Interface variants of a minibinder against a Streptosporangium anti-sigma regulatory factor

The target was an anti-sigma regulatory factor (Ser/Thr protein kinase) from Streptosporangium: MAERTRGEVRRTSFPIGDDLAEMRRQTREFLAAAALGELRETNFVLAISEAANNVLDHAGTGGWIVLRCDDDRVVAEISDEAGLLTDTGAGRVRPPIGSRRGYGLWLMREMCDSVEILAERGASTVRLTMLRL

The starting design was a 74-residue minibinder: SRERGERLRAVIEASPAAPEALETLTALVTMLGKKAGLRGNPTEVDLSDRALRLAFLIIRRHFPDAVAPLPDNF

In silico complex, binder last:
């Protein structure tokens, strides 16, 4: 469990792999001290899993999850090295029934307090934020 | 739509990873009910067939080992 001091951010990171259950386990382990509440923690974990799956679907490999927590919020940043998560308008409307794709950002926006998409040199990052109570 | 939701829960409950999948299904049903303006217990709200189908698709994606095969007419 990451050590926390006054005014300091707890942080961990791990690569995106194909073992979804392990990814969720590592995430919940970090979140245990964040006190989001059971429902909000479940929402956040699902959103993180969705973002990670989008990296797997598009990039295949080369992605990372960074988790940070301070007094006010928990932030997950899910990055790929190929820059494939750059559609900032996606996810504002629920996708058509039967679509296997296109609901990911909509789901993230519904489950998180905020969602930001950041594009940097050869990489893209989805930033998911939950405010702490 | 309640009948279909009960069938979905039953399929998930039969699988080895069921507890986390059921917790996640509950969270999805809660979110979808809130968006539809429904009130009351999330596990008892009457979601549309469209909403339940979406919830199932999401659960299958994130918990592939927790969902038993569905009938062809689901």
């Amino acid at each position: 469990m990451a050590e926390r001091t006054r005014g300091e951010v707890r942080r961990t990171s791990f690569p995106i792999g194909d073992d979804l259950a392990e990814m969720r386990r590592q995430t919940r382990e970090f979140l245990a001290a964040a006190a989001l509440g059971e429902l909000r923690e479940t929402n956040f974990v699902l959103a993180i899993s969705e973002a990670a799956n989008n990296v797997l679907d598009h990039a295949g490999t080369g992605g990372w999850i960074v988790l940070r927590c301070d007094d006010d919020r928990v932030v997950a940043e899910i990055s790929d090295e190929a820059g494939l998560l750059t559609d900032t308008g996606a996810g504002r409307v629920r996708p058509p029934i039967g679509s296997r794709r296109g609901y990911g950002l909509w789901l993230m926006r519904e489950m998180c307090d905020s969602v930001e998409i950041l594009a940097e040199r050869g990489a893209s990052t989805v930033r998911l934020t939950m405010l702490r109570l | 739509s309640r009948e279909r939701g009960e069938r979905l829960r039953a399929v998930i409950e039969a699988s080895p990873a069921a507890p986390e999948a059921l917790e996640t299904l509950t969270a999805l049903v809660t979110m979808l009910g809130k968006k539809a303006g429904l009130r009351g217990n999330p596990t008892e709200v009457d979601l549309s067939d469209r909403a339940l189908r979406l919830a199932f698709l999401i659960i299958r994606r994130h918990f592939p080992d927790a969902v038993a095969p569905l009938p062809d007419n689901f």

The site lay on target helices, where Leu46, Tyr103, Trp106, Leu107 and Met111 offered a hydrophobic surface. It also included a polar cluster (Ser49, Glu50, Asn53, Asn54 and Asp57), basic Arg24 and Arg28, and acidic Glu38 and Glu110. The binder met it with its second and third helices. All structures and changes in binding were predicted, not measured. Each candidate was made from the working design, the best so far, and compared with it.

Predicted engagement of the target by the L57N, H62L, F63Y candidate waned sharply, and no reliable pose emerged. Binder His62 had hydrogen-bonded to target Ser49, Glu50 and Asn53, which a leucine side chain cannot do. Binder Phe63 had rested against target Arg24, while binder Leu57 had only grazed the site.

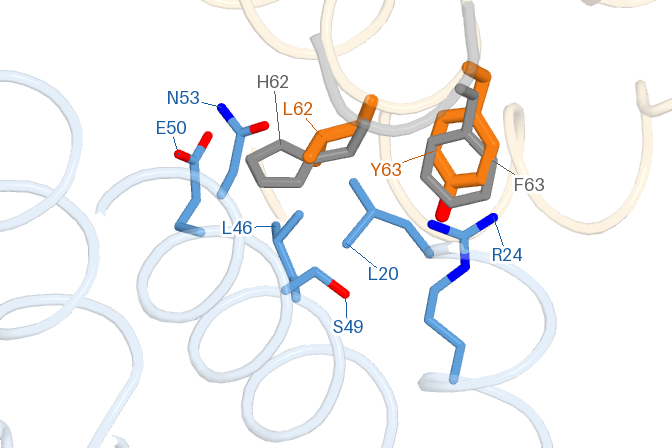
H62L and F63Y, with old side chains gray, new ones orange and target residues, including Arg24, Ser49 and Glu50, blue. Throughout, dashed lines are the polar contacts of just the one model drawn; only those that persist from model to model count as bonds in the text.

With E20N, A27L and L28F introduced, computed affinity fell steeply, leaving the binder's placement uncertain. E20N removed the charge that had paired with target Arg24 and Arg28. Binder Ala27 and Leu28 had fitted against target Thr42 and Leu46, respectively, where bulkier replacements may have lacked room.

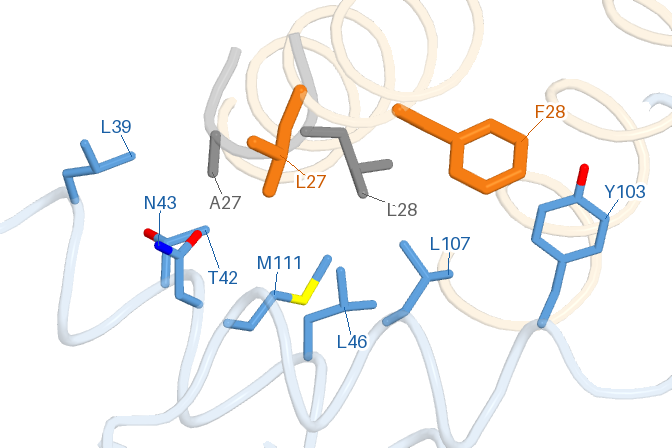
L28F and A27L near target Thr42, Leu46 and Met111.

The L32E, K35E, R61K form was predicted to perform far worse than the working design and found no dependable pose. K35E put an acid where lysine had paired with target Glu110, and L32E added charge near target Trp106. Lysine at binder position 61 probably could not reproduce arginine's links to target Glu50, Asp57 and Asn54.

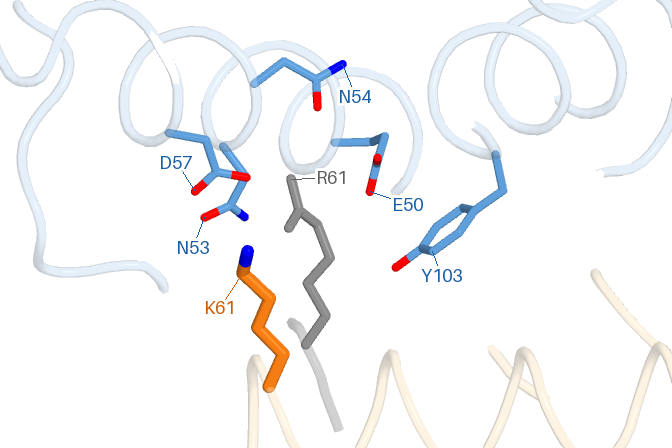
R61K, laid onto the earlier pose, with target Glu50, Asn54 and Asp57.

Next came A27Y and R61L, which badly hurt modelled binding and gave no credible complex. Leucine could not keep binder Arg61's salt bridges, and tyrosine may have crowded target Thr42, although neither effect was isolated.

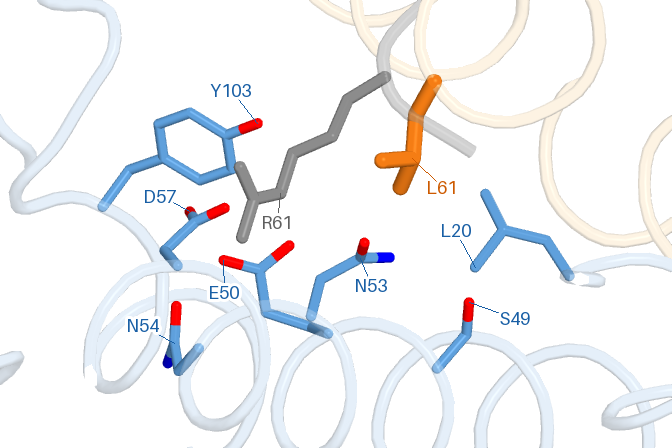
R61L, overlaid on the earlier pose, with target Glu50, Asn53 and Asp57.

Computed engagement by the E23P, L54F, H62F candidate dropped greatly, with no clear docking arrangement. Proline may have distorted the second helix where binder Glu23 had hydrogen-bonded to target Thr42. The phenylalanines added bulk beside target Trp106 and removed the polar ring facing target Ser49 and Glu50.

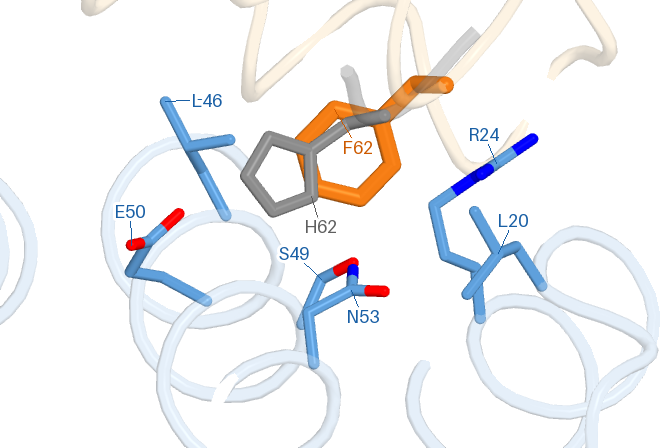
H62F, superimposed on the earlier pose, with target Ser49, Glu50 and Asn53.

With R50I, R61N and H62K in place, expected affinity fell far, and the binder could not be placed reliably. Binder Arg50 had leaned on target Ile97. The other mutations altered both residues serving the target's polar cluster, and a short, neutral asparagine could not replace the salt bridges of binder Arg61.

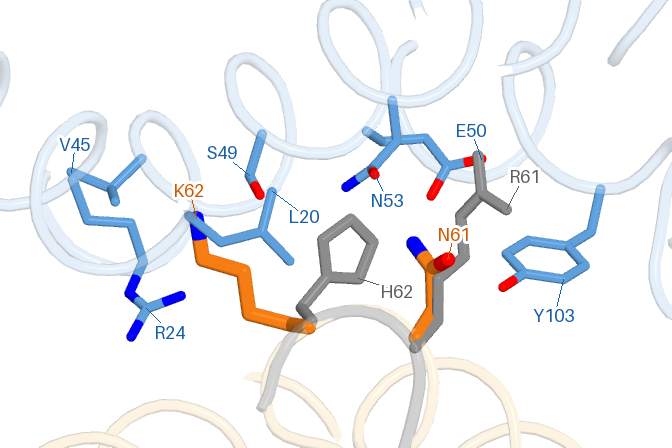
H62K and R61N, laid onto the earlier pose, with target Ser49, Glu50 and Asn53.

The E23R, K35R, H62N form performed better in prediction and became the working design. Binder Glu23 had sat near the like charge of target Glu38. Arg23 formed a salt bridge with that residue, although it lost the hydrogen bond to target Thr42 and approached target Arg28. Binder Arg35 kept the bridge to target Glu110, and the smaller binder Asn62 preserved histidine's hydrogen bonds with less packing. The charge reversal was a plausible contributor, but the gain belonged to the set.

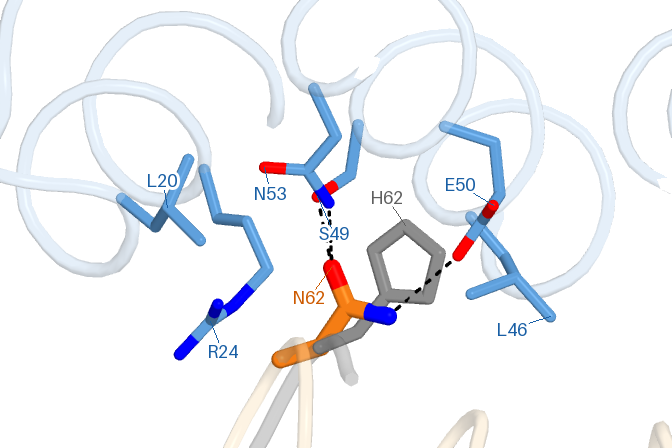
H62N with target Arg24, Ser49, Glu50 and Asn53.

The next candidate combined A14S, L28I and I58L, which severely weakened predicted binding and left no trustworthy pose. Binder Ala14 had made no steady target contact, whereas binder Leu28 had touched target Leu46 and Met111. Binder Ile58 had nestled among target Leu46, Tyr103 and Leu107, where even altered branching might spoil the fit.

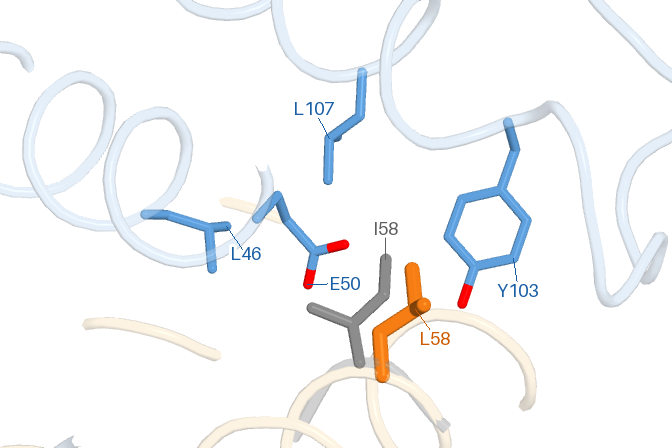
I58L, overlaid on the earlier pose, with target Leu46, Tyr103 and Leu107.

Modelled engagement by the A17E, L28I candidate intensified, and both mutations were carried forward. In a binder loop, Glu17 formed a salt bridge with target Arg24 where alanine had made no lasting contact. Binder Ile28 stayed against target Leu46 but left Met111. L28I was thus tolerated here, which suggested I58L as the likelier source of the preceding loss.

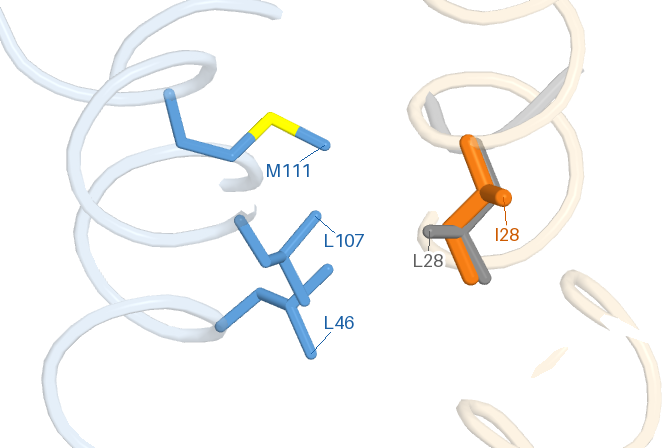
L28I with target Leu46, Leu107 and Met111.

With E20Q and F63G introduced, predicted affinity fell sharply and the pose became uncertain. Both mutations withdrew partners from target Arg24: the negative charge of binder Glu20, which had also paired with target Arg28, and the ring of binder Phe63.

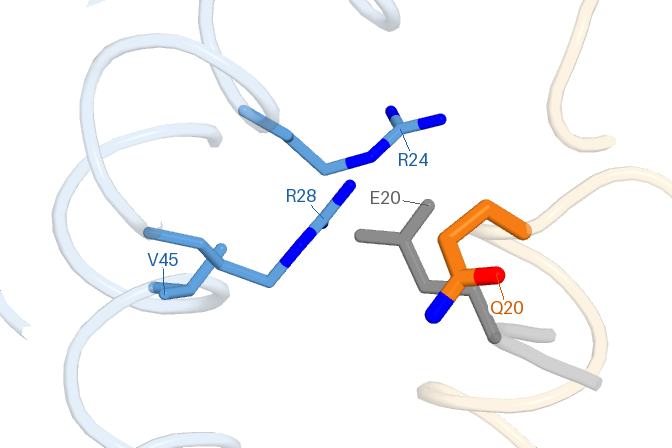
E20Q, superimposed on the earlier pose, with target Arg24 and Arg28.

The E20Y, R61Y form was computed to perform far worse than the working design, without a convincing complex. Neutral rings replaced the charges that had complemented the target's basic pair and its Glu50 and Asp57, presumably loosening both attachments.

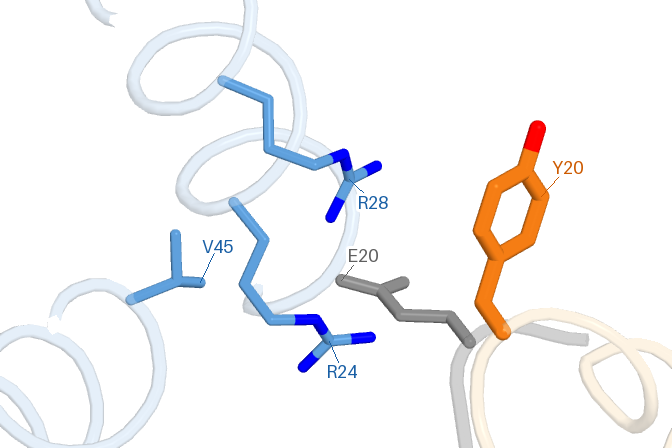
E20Y, laid onto the earlier pose, with target Arg24 and Arg28.

A27N and I58M followed and greatly impaired expected binding. Binder Asn27 traded contact with target Thr42 for Leu39 and Asn43, hydrogen-bonding to the latter. Binder Met58 kept target Leu107 but exchanged Leu46 and Tyr103 for Glu50. Binder Met31 and Leu32 gained packing, while binder Glu20 lost its packing against target Arg24. The added contacts apparently did not compensate for the original fit.

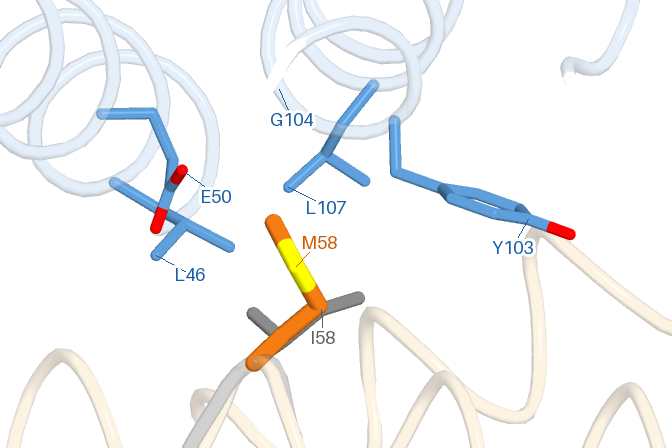
I58M with target Leu46, Glu50, Tyr103 and Leu107.

Predicted engagement by the V11A, N62Q candidate persisted about unchanged, so the working design was retained. Binder position 11 made no steady target contact in either form. Binder Gln62 still hydrogen-bonded to target Ser49 and Glu50 but not Asn53, and binder Arg61 lost its bond to target Asn54. Those bonds therefore appeared dispensable here.

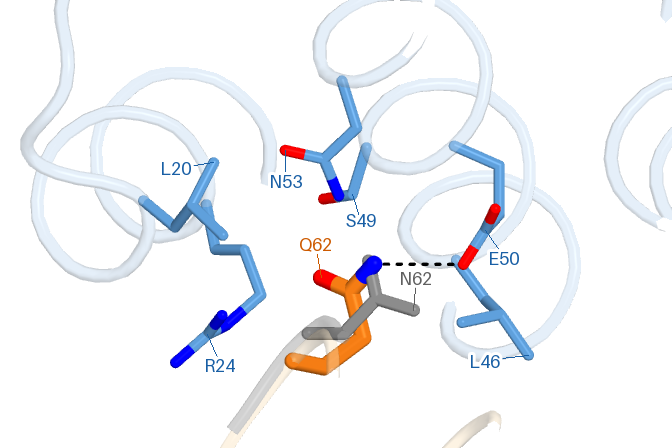
N62Q with target Ser49, Glu50 and Asn53.

With R9L, E20D and N62H introduced, modelled affinity fell. Binder position 9 remained out of steady contact. The shorter binder Asp20 kept its salt bridges but no longer lay against target Arg24. Binder His62 regained packing on target Ser49 and Glu50, so the contacts alone did not clearly explain the decline.

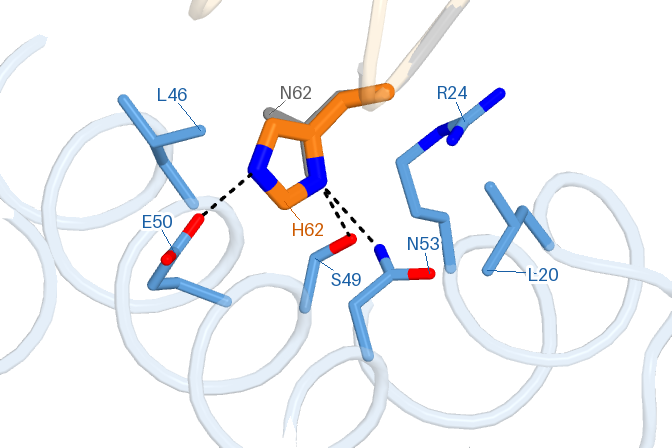
N62H with target Leu46, Ser49, Glu50 and Asn53.

The M31F, N62Y, F63N form fared far worse than the working design in prediction and lacked a reliable pose. Flexible binder Met31 had fitted among target Trp106, Glu110 and Met111, where a rigid ring may not have settled. Tyrosine was perhaps too large for the target's polar cluster, and F63N removed the ring beside target Arg24.

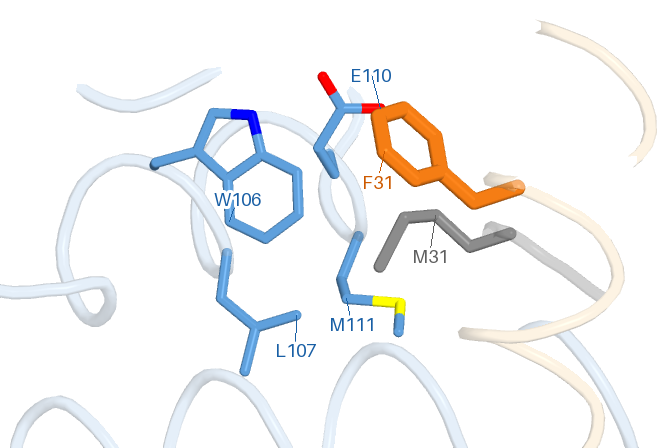
M31F, overlaid on the earlier pose, with target Trp106, Glu110 and Met111.

Then came R23L, L32K and L54I, which cut computed binding heavily and left the docking unresolved. R23L removed the charge paired with target Glu38, L32K put a charge near target Trp106, and L54I reshaped a side chain that had lain against target Tyr103 and Trp106.

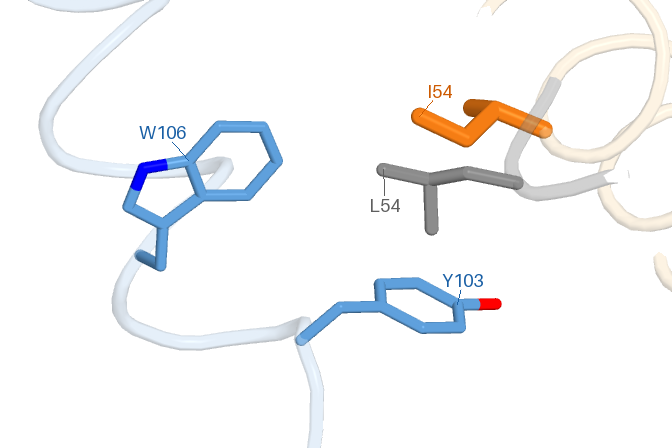
L54I, superimposed on the earlier pose, with target Tyr103 and Trp106.

Expected engagement by the E20D, I58Y candidate waned greatly. Binder Asp20 again kept its salt bridges without the packing. Binder Tyr58 touched target Glu50 and Leu107 and hydrogen-bonded to the target Tyr103 backbone, but gave up packing on that residue and target Leu46. Binder Asn62 also lost target Leu46 and Asn53. The drop exceeded that of the earlier E20D candidate, suggesting that tyrosine fitted poorly.

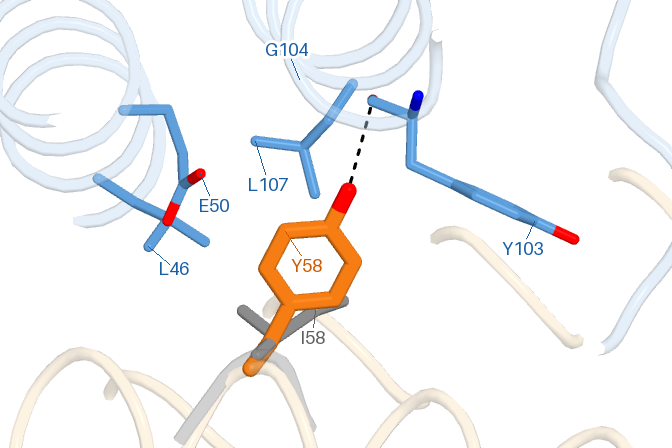
I58Y with target Leu46, Glu50, Tyr103 and Leu107.

The best design carried A17E, E23R, L28I, K35R and H62N, had a confidently modelled interface, and was predicted to bind far better than the start: SRERGERLRAVIEASPEAPEALRTLTAIVTMLGKRAGLRGNPTEVDLSDRALRLAFLIIRRNFPDAVAPLPDNF

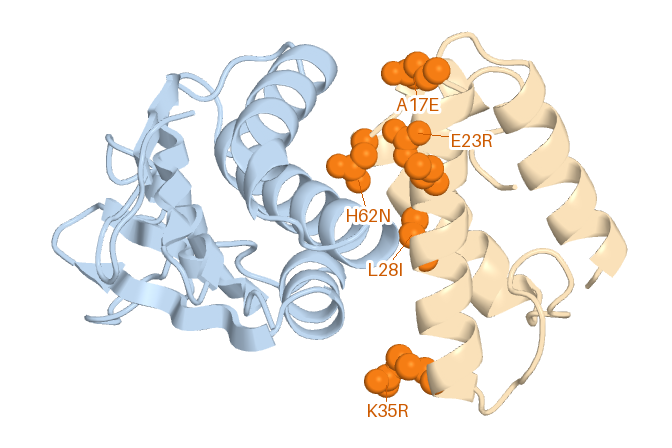
The final complex, with the target pale blue, the binder pale orange and side chains that differ from the start as orange spheres.

Overall, the predictions favored a close-fitting, mostly aliphatic center ringed by complementary charges, although no mutation was tested alone. Binder Thr24, Ile28, Met31, Leu54 and Ile58 covered the target's hydrophobic surface, with small binder Ala27 against target Thr42. Target Arg24 was best served by binder Glu17, Glu20 and Phe63. Arginines at binder positions 23, 35 and 61 matched target Glu38, Glu110 and the Glu50 and Asp57 pair, respectively, and an amide at binder position 62 suited target Ser49 and Glu50. The predictions disfavored candidates that neutralized binder Glu20, replaced its Ile58, Arg61 or Phe63, enlarged position 27, charged position 32, or put leucine, lysine, phenylalanine or tyrosine at position 62.